# Editing an antibody Fv against a DUF6894 family protein

The starting design was an antibody Fv modelled against a DUF6894 family protein from *Phenylobacterium* sp. All structures and outcomes here were computed, and none was measured.

Target: MPKFYFHTQDGHVTHDEDGTILPNLASARREAVRISCQMLRMREDEFWLTRSWQMTVTDEVGLVLFPIDVAAHLSPAVAGTLP

Starting design: VH: QVQLQQSDAELVKPGASVKISCKASGYNFNVLAMHWVKQKPEQGLEWIGYIDLGDGETKYNEKFKGKATLTADKSSSTAYMQLNSLTSEDSAVYFCKMFGNIYWGQGTTLTVSS VL: DIVMTQSQKFMSTSLGNRVSVTCKASQNILTRLAWFQQKPGQSPKTLIYSASTRSSGVPDRFTGSGSGTDFTLTINNVQSEDLAEYFCQQYLIGPRTFGGGTKLEIK

Co-folded model of the target and the binder:
Amino acid sequence: MPKFYFHTQDGHVTHDEDGTILPNLASARREAVRISCQMLRMREDEFWLTRSWQMTVTDEVGLVLFPIDVAAHLSPAVAGTLP
Amino acid sequence: QVQLQQSDAELVKPGASVKISCKASGYNFNVLAMHWVKQKPEQGLEWIGYIDLGDGETKYNEKFKGKATLTADKSSSTAYMQLNSLTSEDSAVYFCKMFGNIYWGQGTTLTVSS
Amino acid sequence: DIVMTQSQKFMSTSLGNRVSVTCKASQNILTRLAWFQQKPGQSPKTLIYSASTRSSGVPDRFTGSGSGTDFTLTINNVQSEDLAEYFCQQYLIGPRTFGGGTKLEIK
């Protein structure tokens, strides 16, 4: 079964060194979302320092399969007007 | 097959610095991080930090910032950990490990004694 | 920091028995958990990663299970060479933290 690596970045890259054995790409996409959600939940305040968080999923040879990008943006209507 | 060979045991005096090496063979040095772990008798294991062997980026456990400095030399496939301002609390066995949770070095015993 | 708790510090069993070592995380770590074996006088050896994936060369009698916060390493048909201390470690988020260890004695 293929092995997938879930690398993360929120200012600095953290490499997934162990990998996760999953049957296919659809499973890897679900796992990527699961990991991303849990890591963001645990880093709620830290996320807002940069308003950006990324995951890059690769195979065993480092081929990038897909990224996940999470970003927050202030609307023009509220930027600079709220305390 | 990956092998991690650490430098020999060290006996040093308080206040000194020491540099422990970990040489990797049988693997692509540029792909992974080298992690360092401290083990004291009866006190378990503590993660010190890692260095990315590809770009030299480091991350440290906050407890070890200022105590430990991690470096690597790509040309010799060797990672280093320098420990500064040694005290008796730094007496321990130190391990390198690679591929996250798969490969461990044999350990380097550090004894800090006057 | 995520605290990893191994509530059993010592366990004793007989050859051929089944024993289970437990590990509890203070927060949900999904399946980002490893188990290590450390025999007296030796460096740790990885048994399990991703909660249930055996490392290469690890006998089938070692199985890992669990997800979230509760994890178990099960050793079936305990052998004399299984005399060791067993540690869990989470690696979801830094700093990576270890459980306090469980020493297995075989009588």
């Amino acid at each position: 079964m293929p092995k997938f690596y879930f690398h993360t970045q929120d200012g600095h890259v953290t490499h997934d060194e162990d990998g996760t054995i999953l049957p296919n790409l659809a499973s890897a996409r679900r796992e990527a979302v699961r990991i991303s959600c849990q890591m963001l939940r645990m880093r709620e305040d830290e996320f807002w320092l940069t308003r950006s968080w990324q995951m890059t999923v690769t195979d065993e040879v480092g081929l990038v399969l897909f990224p996940i990008d999470v970003a927050a943006h202030l609307s023009p209507a509220v930027a600079g007007t709220l305390p | 097959q990956v092998q991690l060979q650490q430098s020999d045991a060290e006996l040093v005096k308080p206040g000194a610095s020491v540099k422990i090496s970990c040489k990797a063979s049988g693997y692509n040095f540029n792909v992974l991080a080298m992690h360092w772990v401290k083990q004291k008798p009866e006190q378990g294991l503590e993660w010190i930090g890692y260095i990315d062997l590809g770009d030299g980026e480091t991350k440290y456990n906050e407890k070890f910032k200022g105590k430990a400095t991690l470096t690597a030399d790509k040309s010799s496939s060797t990672a280093y950990m320098q420990l500064n301002s040694l005290t008796s609390e730094d007496s321990a066995v130190y391990f390198c490990k690679m591929f996250g949770n798969i490969y461990w070095g044999q350990g380097t015993t550090l004894t800090v004694s006057s | 920091d995520i605290v990893m708790t191994q509530s059993q510090k010592f366990m004793s069993t007989s050859l051929g028995n089944r024993v289970s070592v437990t590990c509890k995380a203070s927060q949900n770590i999904l399946t980002r958990l490893a188990w290590f074996q450390q025999k007296p006088g030796q460096s740790p050896k990885t048994l399990i990663y991703s909660a249930s994936t055996r490392s290469s060369g690890v006998p089938d009698r070692f199985t890992g299970s669990g997800s979230g916060t509760d994890f178990t390493l099960t050793i079936n048909n305990v052998q004399s060479e299984d005399l060791a201390e067993y540690f869990c470690q989470q690696y979801l988020i830094g700093p990576r933290t270890f459980g306090g260890g469980t020493k297995l004695e075989i009588k």

Numbering runs sequentially along each chain. Heavy-chain His35, Gly100 and Asn101 hydrogen-bonded to an acidic target loop at Glu17 and Asp18, while light-chain Arg32 and Arg96 formed salt bridges with target Asp16 and Glu17. Light-chain Leu30, Leu92 and Ile93 lay along the target helix spanning Arg34 to Met42. Each new design was compared with the best so far, called the reference.

## Heavy-chain p.Phe99Asp

In the computational screen, p.Phe99Asp was predicted to weaken binding greatly. Phe99, in CDR-H3, had only grazed target Glu17 and Asp18, yet the variant could not be placed reliably. An added carboxylate may have repelled these acids, or the ring may have supported the loop.

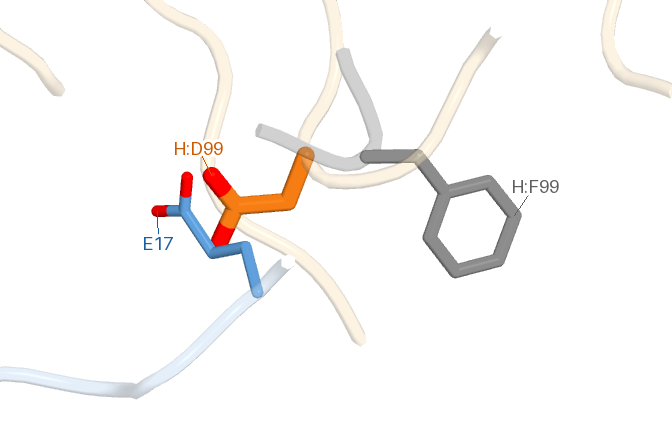
Heavy-chain p.Phe99Asp on the earlier pose beside target Glu17, with the old side chain gray, the new orange and target residues blue. The close-ups each come from a single predicted structure, whose polar contacts are dashed; the text follows the consensus of the predictions, so the two can differ.

## Heavy-chain p.Leu32Lys/p.Glu57Thr

Of the reference and p.Leu32Lys/p.Glu57Thr, the better predicted binder was the variant, which became the reference. Position 32 made no stable contact either way, and Thr57 gave up the glutamate's hydrogen bond to target His12. The contacts did not explain the gain, although a more positive heavy chain might suit the acidic loop.

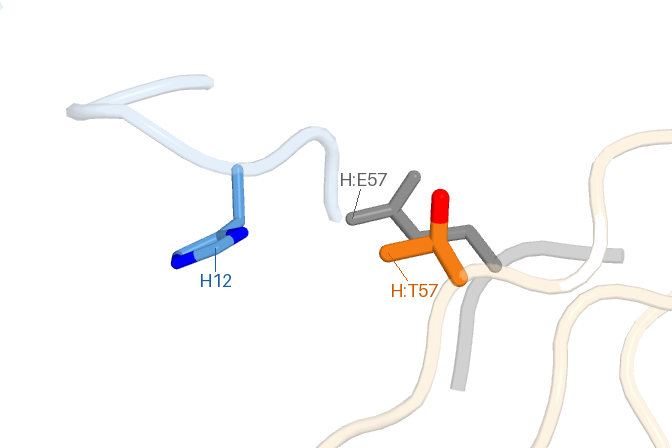
Heavy-chain p.Glu57Thr with target His12.

## Heavy-chain p.Ala33Gly and light-chain p.Leu92Ile

With p.Ala33Gly and p.Leu92Ile in place, predicted binding was about the same, and the reference stayed. Gly33 gained a backbone hydrogen bond to target Glu17, while light-chain Tyr91 lost its packing against Asp18. Ile92, similar in size and hydrophobicity to leucine, still covered target Gln38, Met39 and Met42.

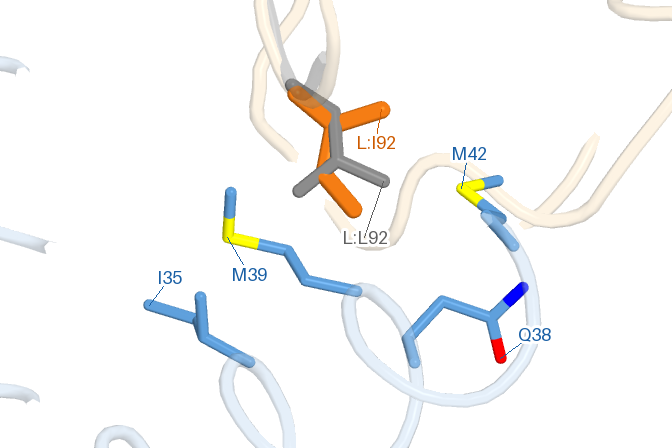
Light-chain p.Leu92Ile with target Ile35, Gln38, Met39 and Met42.

## Light-chain p.Ile29Val/p.Leu30Ile

The p.Ile29Val/p.Leu30Ile design was expected to bind more tightly than the reference, and replaced it. Neither residue at 29 held the target. Ile30 kept target Arg34 and Ile35 but released Gln38. Light-chain Gln27 and Thr31 gained hydrogen bonds to target Arg41 and Glu31, though heavy-chain Tyr50 lost one to the Val13 backbone. Together, the edits may have seated CDR-L1 better against the helix.

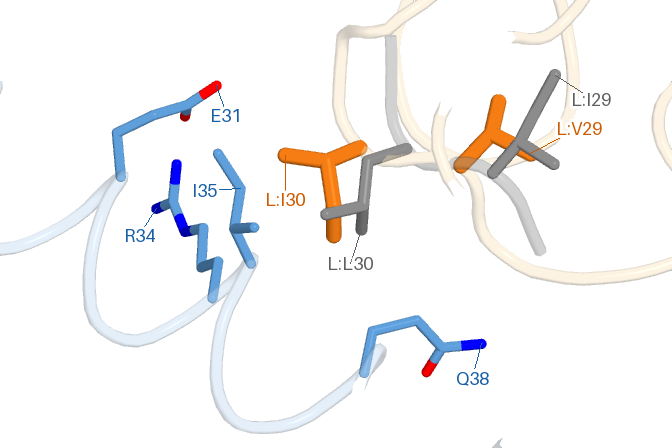
Light-chain p.Ile29Val/p.Leu30Ile with target Glu31, Arg34, Ile35 and Gln38.

## Light-chain p.Ile93Val

Modelled with the target, p.Ile93Val seemed no different as a binder and was not kept. The shorter CDR-L3 side chain retained target Met42 but lost Met39, suggesting that the latter contact was dispensable.

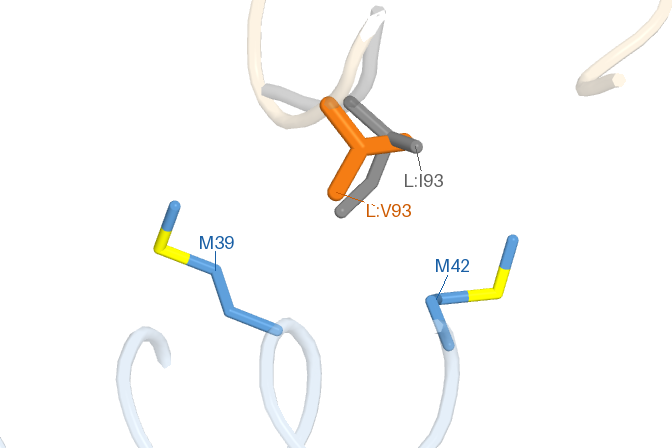
Light-chain p.Ile93Val with target Met39 and Met42.

## Light-chain p.Thr31Lys/p.Tyr49Lys

The p.Thr31Lys/p.Tyr49Lys pair was predicted to weaken binding sharply. Lys31 lost the hydrogen bond to target Glu31. Framework Tyr49 had hydrogen-bonded to target Lys3 and rested against Lys3 and Asp18. Lys49 formed a salt bridge with Asp18 but brought positive charge close to Lys3. Either edit could have been responsible.

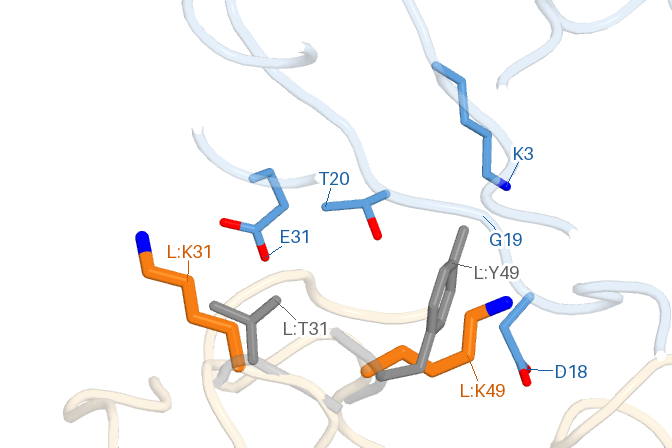
Light-chain p.Thr31Lys/p.Tyr49Lys with target Lys3, Asp18 and Glu31.

## Light-chain p.Ile30Tyr

Between the reference and p.Ile30Tyr, the reference was by far the better predicted binder. Ile30 had nestled against target Arg34 and Ile35, whereas tyrosine left the binding position uncertain. The bulky ring probably fitted this helical surface poorly.

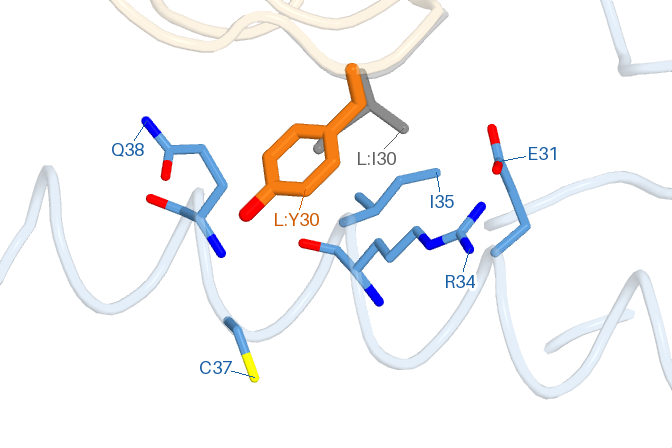
Light-chain p.Ile30Tyr on the earlier pose, near target Arg34, Ile35 and Gln38.

## Heavy-chain p.Asp55Asn

With p.Asp55Asn, the antibody was expected to bind about equally well, so the reference stood. A faint CDR-H2 contact with target His12 disappeared, as did a contact that heavy-chain Lys32 made with Glu17 in this reference. The charge at 55 appeared unimportant.

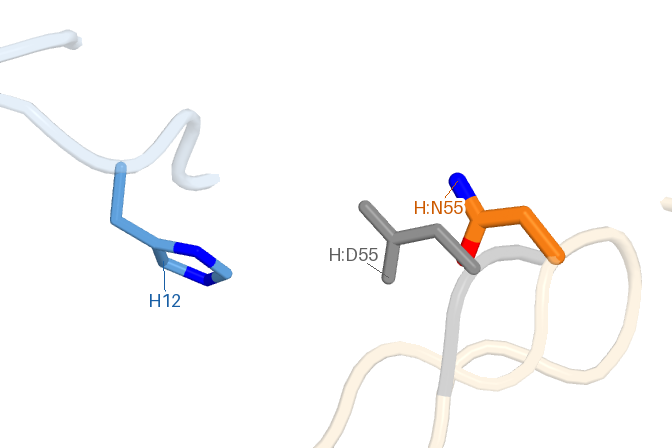
Heavy-chain p.Asp55Asn with target His12.

## Light-chain p.Thr31Lys/p.Arg32His

The p.Thr31Lys/p.Arg32His design was expected to bind far less tightly than the reference. Thr31 had hydrogen-bonded to target Glu31 and Arg32 had paired with Asp16, but the variant found no dependable placement. Histidine, shorter and mostly neutral, would replace that salt bridge poorly, although Lys31 could also have been responsible.

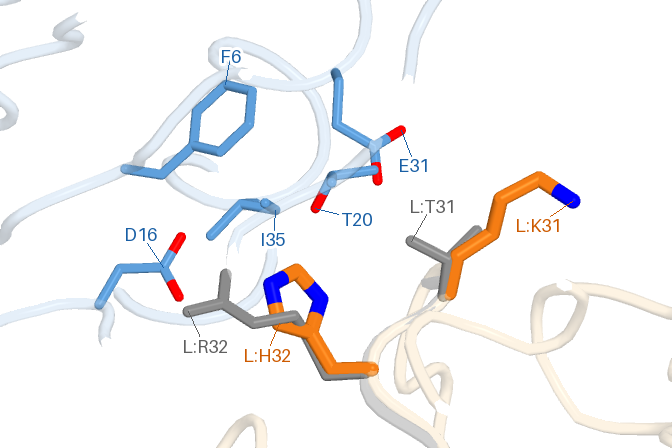
Light-chain p.Thr31Lys/p.Arg32His on the earlier pose, near target Asp16, Thr20 and Glu31.

## Heavy-chain p.Ala33Tyr/p.Asp55Tyr

In the modelled complex, p.Ala33Tyr/p.Asp55Tyr seemed about as strong a binder as the reference, which stayed. Tyr33 traded a backbone hydrogen bond to target Glu17 for packing against His15 and Glu17 and a hydrogen bond to the His15 backbone. Tyr55 made no lasting contact. Heavy-chain Lys32 and Thr57 lost their packing, perhaps offsetting any gain.

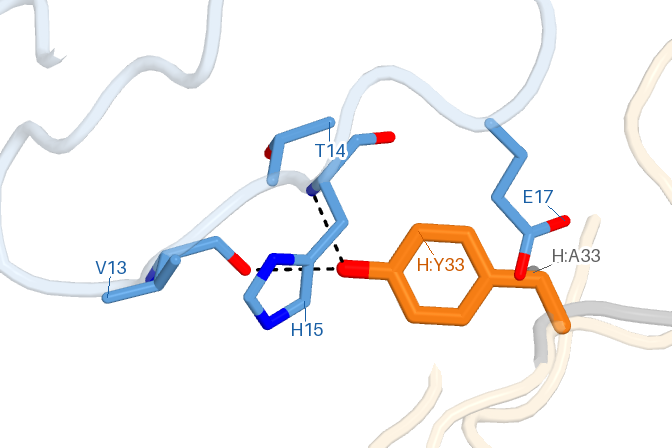
Heavy-chain p.Ala33Tyr with target His15 and Glu17.

## Light-chain p.Ile30Lys

The p.Ile30Lys edit was predicted to weaken binding severely, and no reliable complex emerged. Lysine would place a positive charge beside target Arg34 and remove the branched hydrophobic partner of Ile35, both likely penalties.

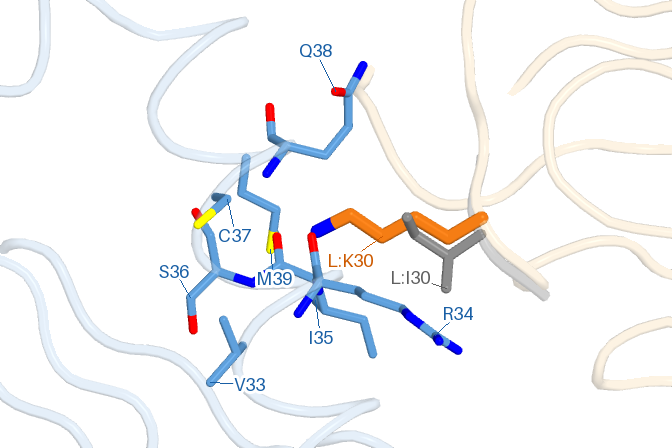
Light-chain p.Ile30Lys on the earlier pose, near target Arg34 and Ile35.

## Light-chain p.Ile30Phe/p.Tyr91Arg

Of the reference and p.Ile30Phe/p.Tyr91Arg, the reference was predicted to bind better. Phe30 reached target Gln38 as well as Arg34 and Ile35, and Arg91 replaced packing against Asp18 with a salt bridge. However, the antibody shifted. Light-chain Arg96 gained a salt bridge to target Glu17, but heavy-chain Ala33 and Gly100 lost their backbone hydrogen bonds to it, which may have outweighed the new contacts.

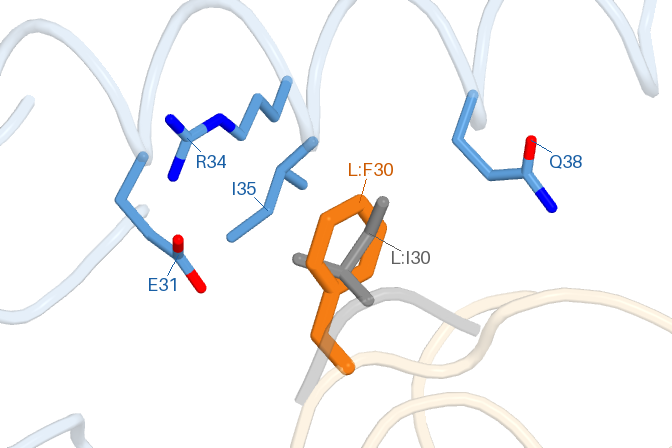
Light-chain p.Ile30Phe with target Arg34, Ile35 and Gln38.

## Light-chain p.Ile30Phe/p.Thr31Ile

With p.Ile30Phe/p.Thr31Ile in place, predicted binding was much worse, and the docking was uncertain. Ile31 lacked the hydroxyl that had suited target Glu31, and Phe30 again put a ring where isoleucine had met Arg34 and Ile35. Their separate effects remained unresolved.

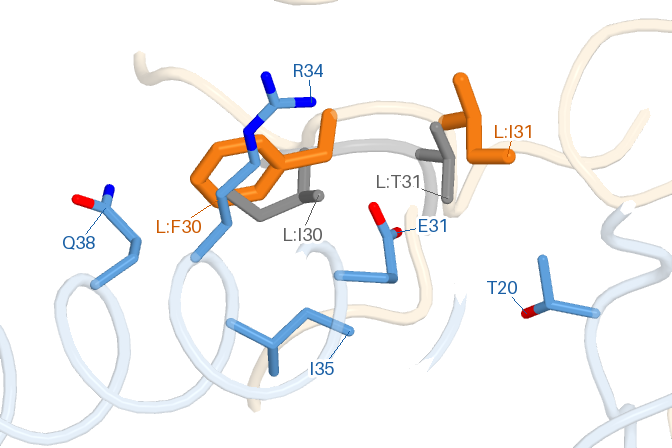
Light-chain p.Ile30Phe/p.Thr31Ile with target Glu31, Arg34 and Ile35.

## Heavy-chain p.Phe99Thr and light-chain p.Leu92Met

The design carrying p.Phe99Thr and p.Leu92Met was expected to bind much more weakly than the reference. Thr99 pressed against target Glu17, and Met92 added Ile35 to its contacts with Gln38 and Met39. However, heavy-chain Gly100 and Asn101 lost their hydrogen bonds to target Glu17 and Asp18. Since threonine is neutral, this hinted that the Phe99 ring shaped CDR-H3, though Met92 may have contributed to the loss.

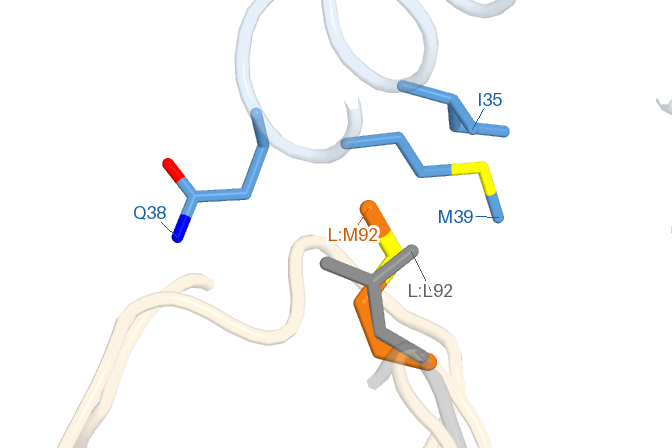
Light-chain p.Leu92Met with target Ile35, Gln38 and Met39.

## Heavy-chain p.Tyr50Asn/p.Asp55Pro

Modelled with the target, p.Tyr50Asn/p.Asp55Pro seemed an equivalent binder and was not adopted. Marginal contacts with target His12 and Thr14 vanished. Heavy-chain His35 gained a hydrogen bond to target Glu17, while Lys32 and Thr57 lost their packing. Both edited positions appeared peripheral.

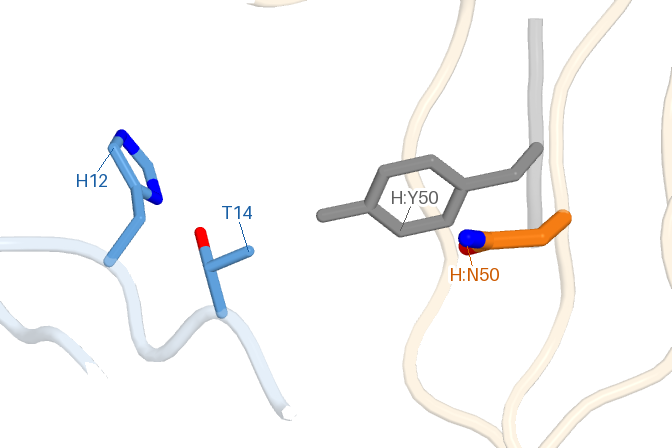
Heavy-chain p.Tyr50Asn with target His12 and Thr14.

## Heavy-chain p.Asp52Tyr/p.Asn101Asp

The screen predicted that p.Asp52Tyr/p.Asn101Asp would weaken binding. Tyr52 turned a light touch on target His15 into packing, but Asp101 lost all of the asparagine's contacts with Asp18, and heavy-chain Gly100 released Glu17. Replacing an amide hydrogen-bond donor with a carboxylate beside an acid was the likelier cause, though it was not tested alone.

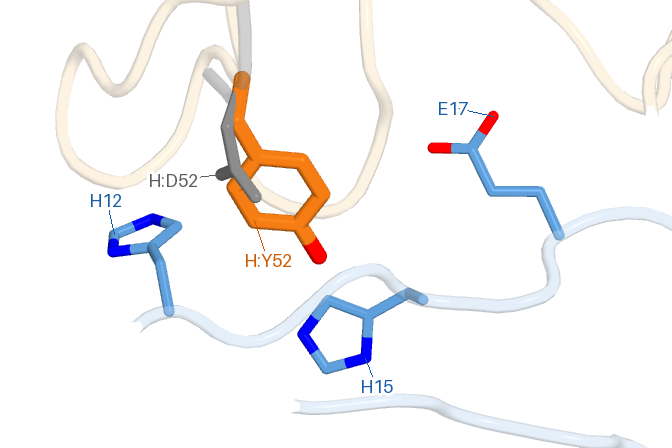
Heavy-chain p.Asp52Tyr with target His12, His15 and Glu17.

## Heavy-chain p.Thr57Tyr

Between the reference and p.Thr57Tyr, the variant was the better predicted binder and became the reference. Both side chains lay against target His12, but the aromatic ring may have offered the imidazole a broader surface. The gain came despite heavy-chain Lys59 approaching the similarly charged target Arg43.

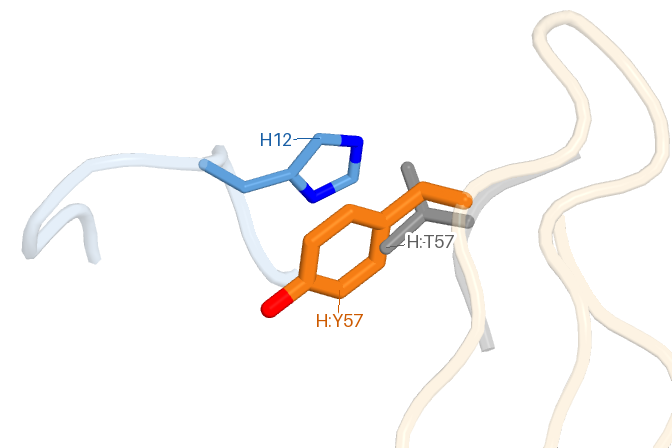
Heavy-chain p.Thr57Tyr with target His12.

## The final design

The best design carried heavy-chain p.Leu32Lys/p.Glu57Tyr and light-chain p.Ile29Val/p.Leu30Ile. It was predicted to bind far better than the starting design, with a confidently modelled interface.

Final design: VH: QVQLQQSDAELVKPGASVKISCKASGYNFNVKAMHWVKQKPEQGLEWIGYIDLGDGYTKYNEKFKGKATLTADKSSSTAYMQLNSLTSEDSAVYFCKMFGNIYWGQGTTLTVSS VL: DIVMTQSQKFMSTSLGNRVSVTCKASQNVITRLAWFQQKPGQSPKTLIYSASTRSSGVPDRFTGSGSGTDFTLTINNVQSEDLAEYFCQQYLIGPRTFGGGTKLEIK

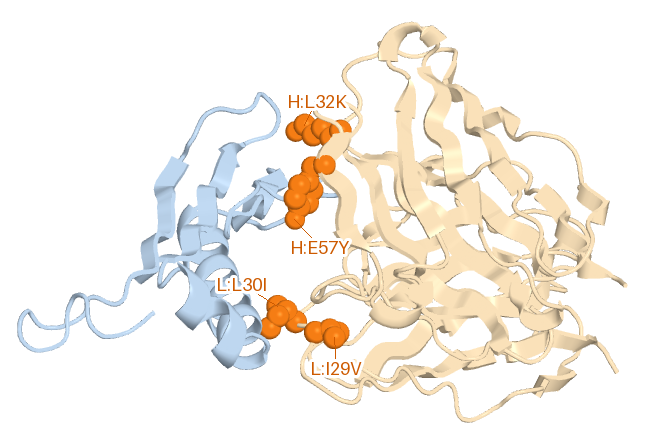
The final complex, with the target pale blue, the antibody pale orange and side chains differing from the start as orange spheres.

## What the predictions favored

At the target helix, the predictions favored a branched aliphatic residue at light-chain 30, against Arg34 and Ile35. Hydrophobic light-chain residues 92 and 93 covered Met39 and Met42, with some latitude in shape. Light-chain Thr31 and Arg32 supplied polar partners for target Glu31, the arginine having paired with Asp16 in earlier models.

At target Glu17 and Asp18, the favored designs kept the hydrogen bonds from heavy-chain Gly100 and Asn101, with Phe99 beside them and light-chain Tyr49 and Tyr91 against Asp18. Target His12 was best served by tyrosine at heavy-chain 57, while heavy-chain 33, 50 and 55 tolerated change.

The predictions argued against lysine or aromatic rings at light-chain 30 and against added acids in CDR-H3. Less certainly, because the edits came in pairs, they disfavored replacing light-chain Thr31 or trading Tyr49 or Tyr91 for a positive charge, even when a salt bridge formed.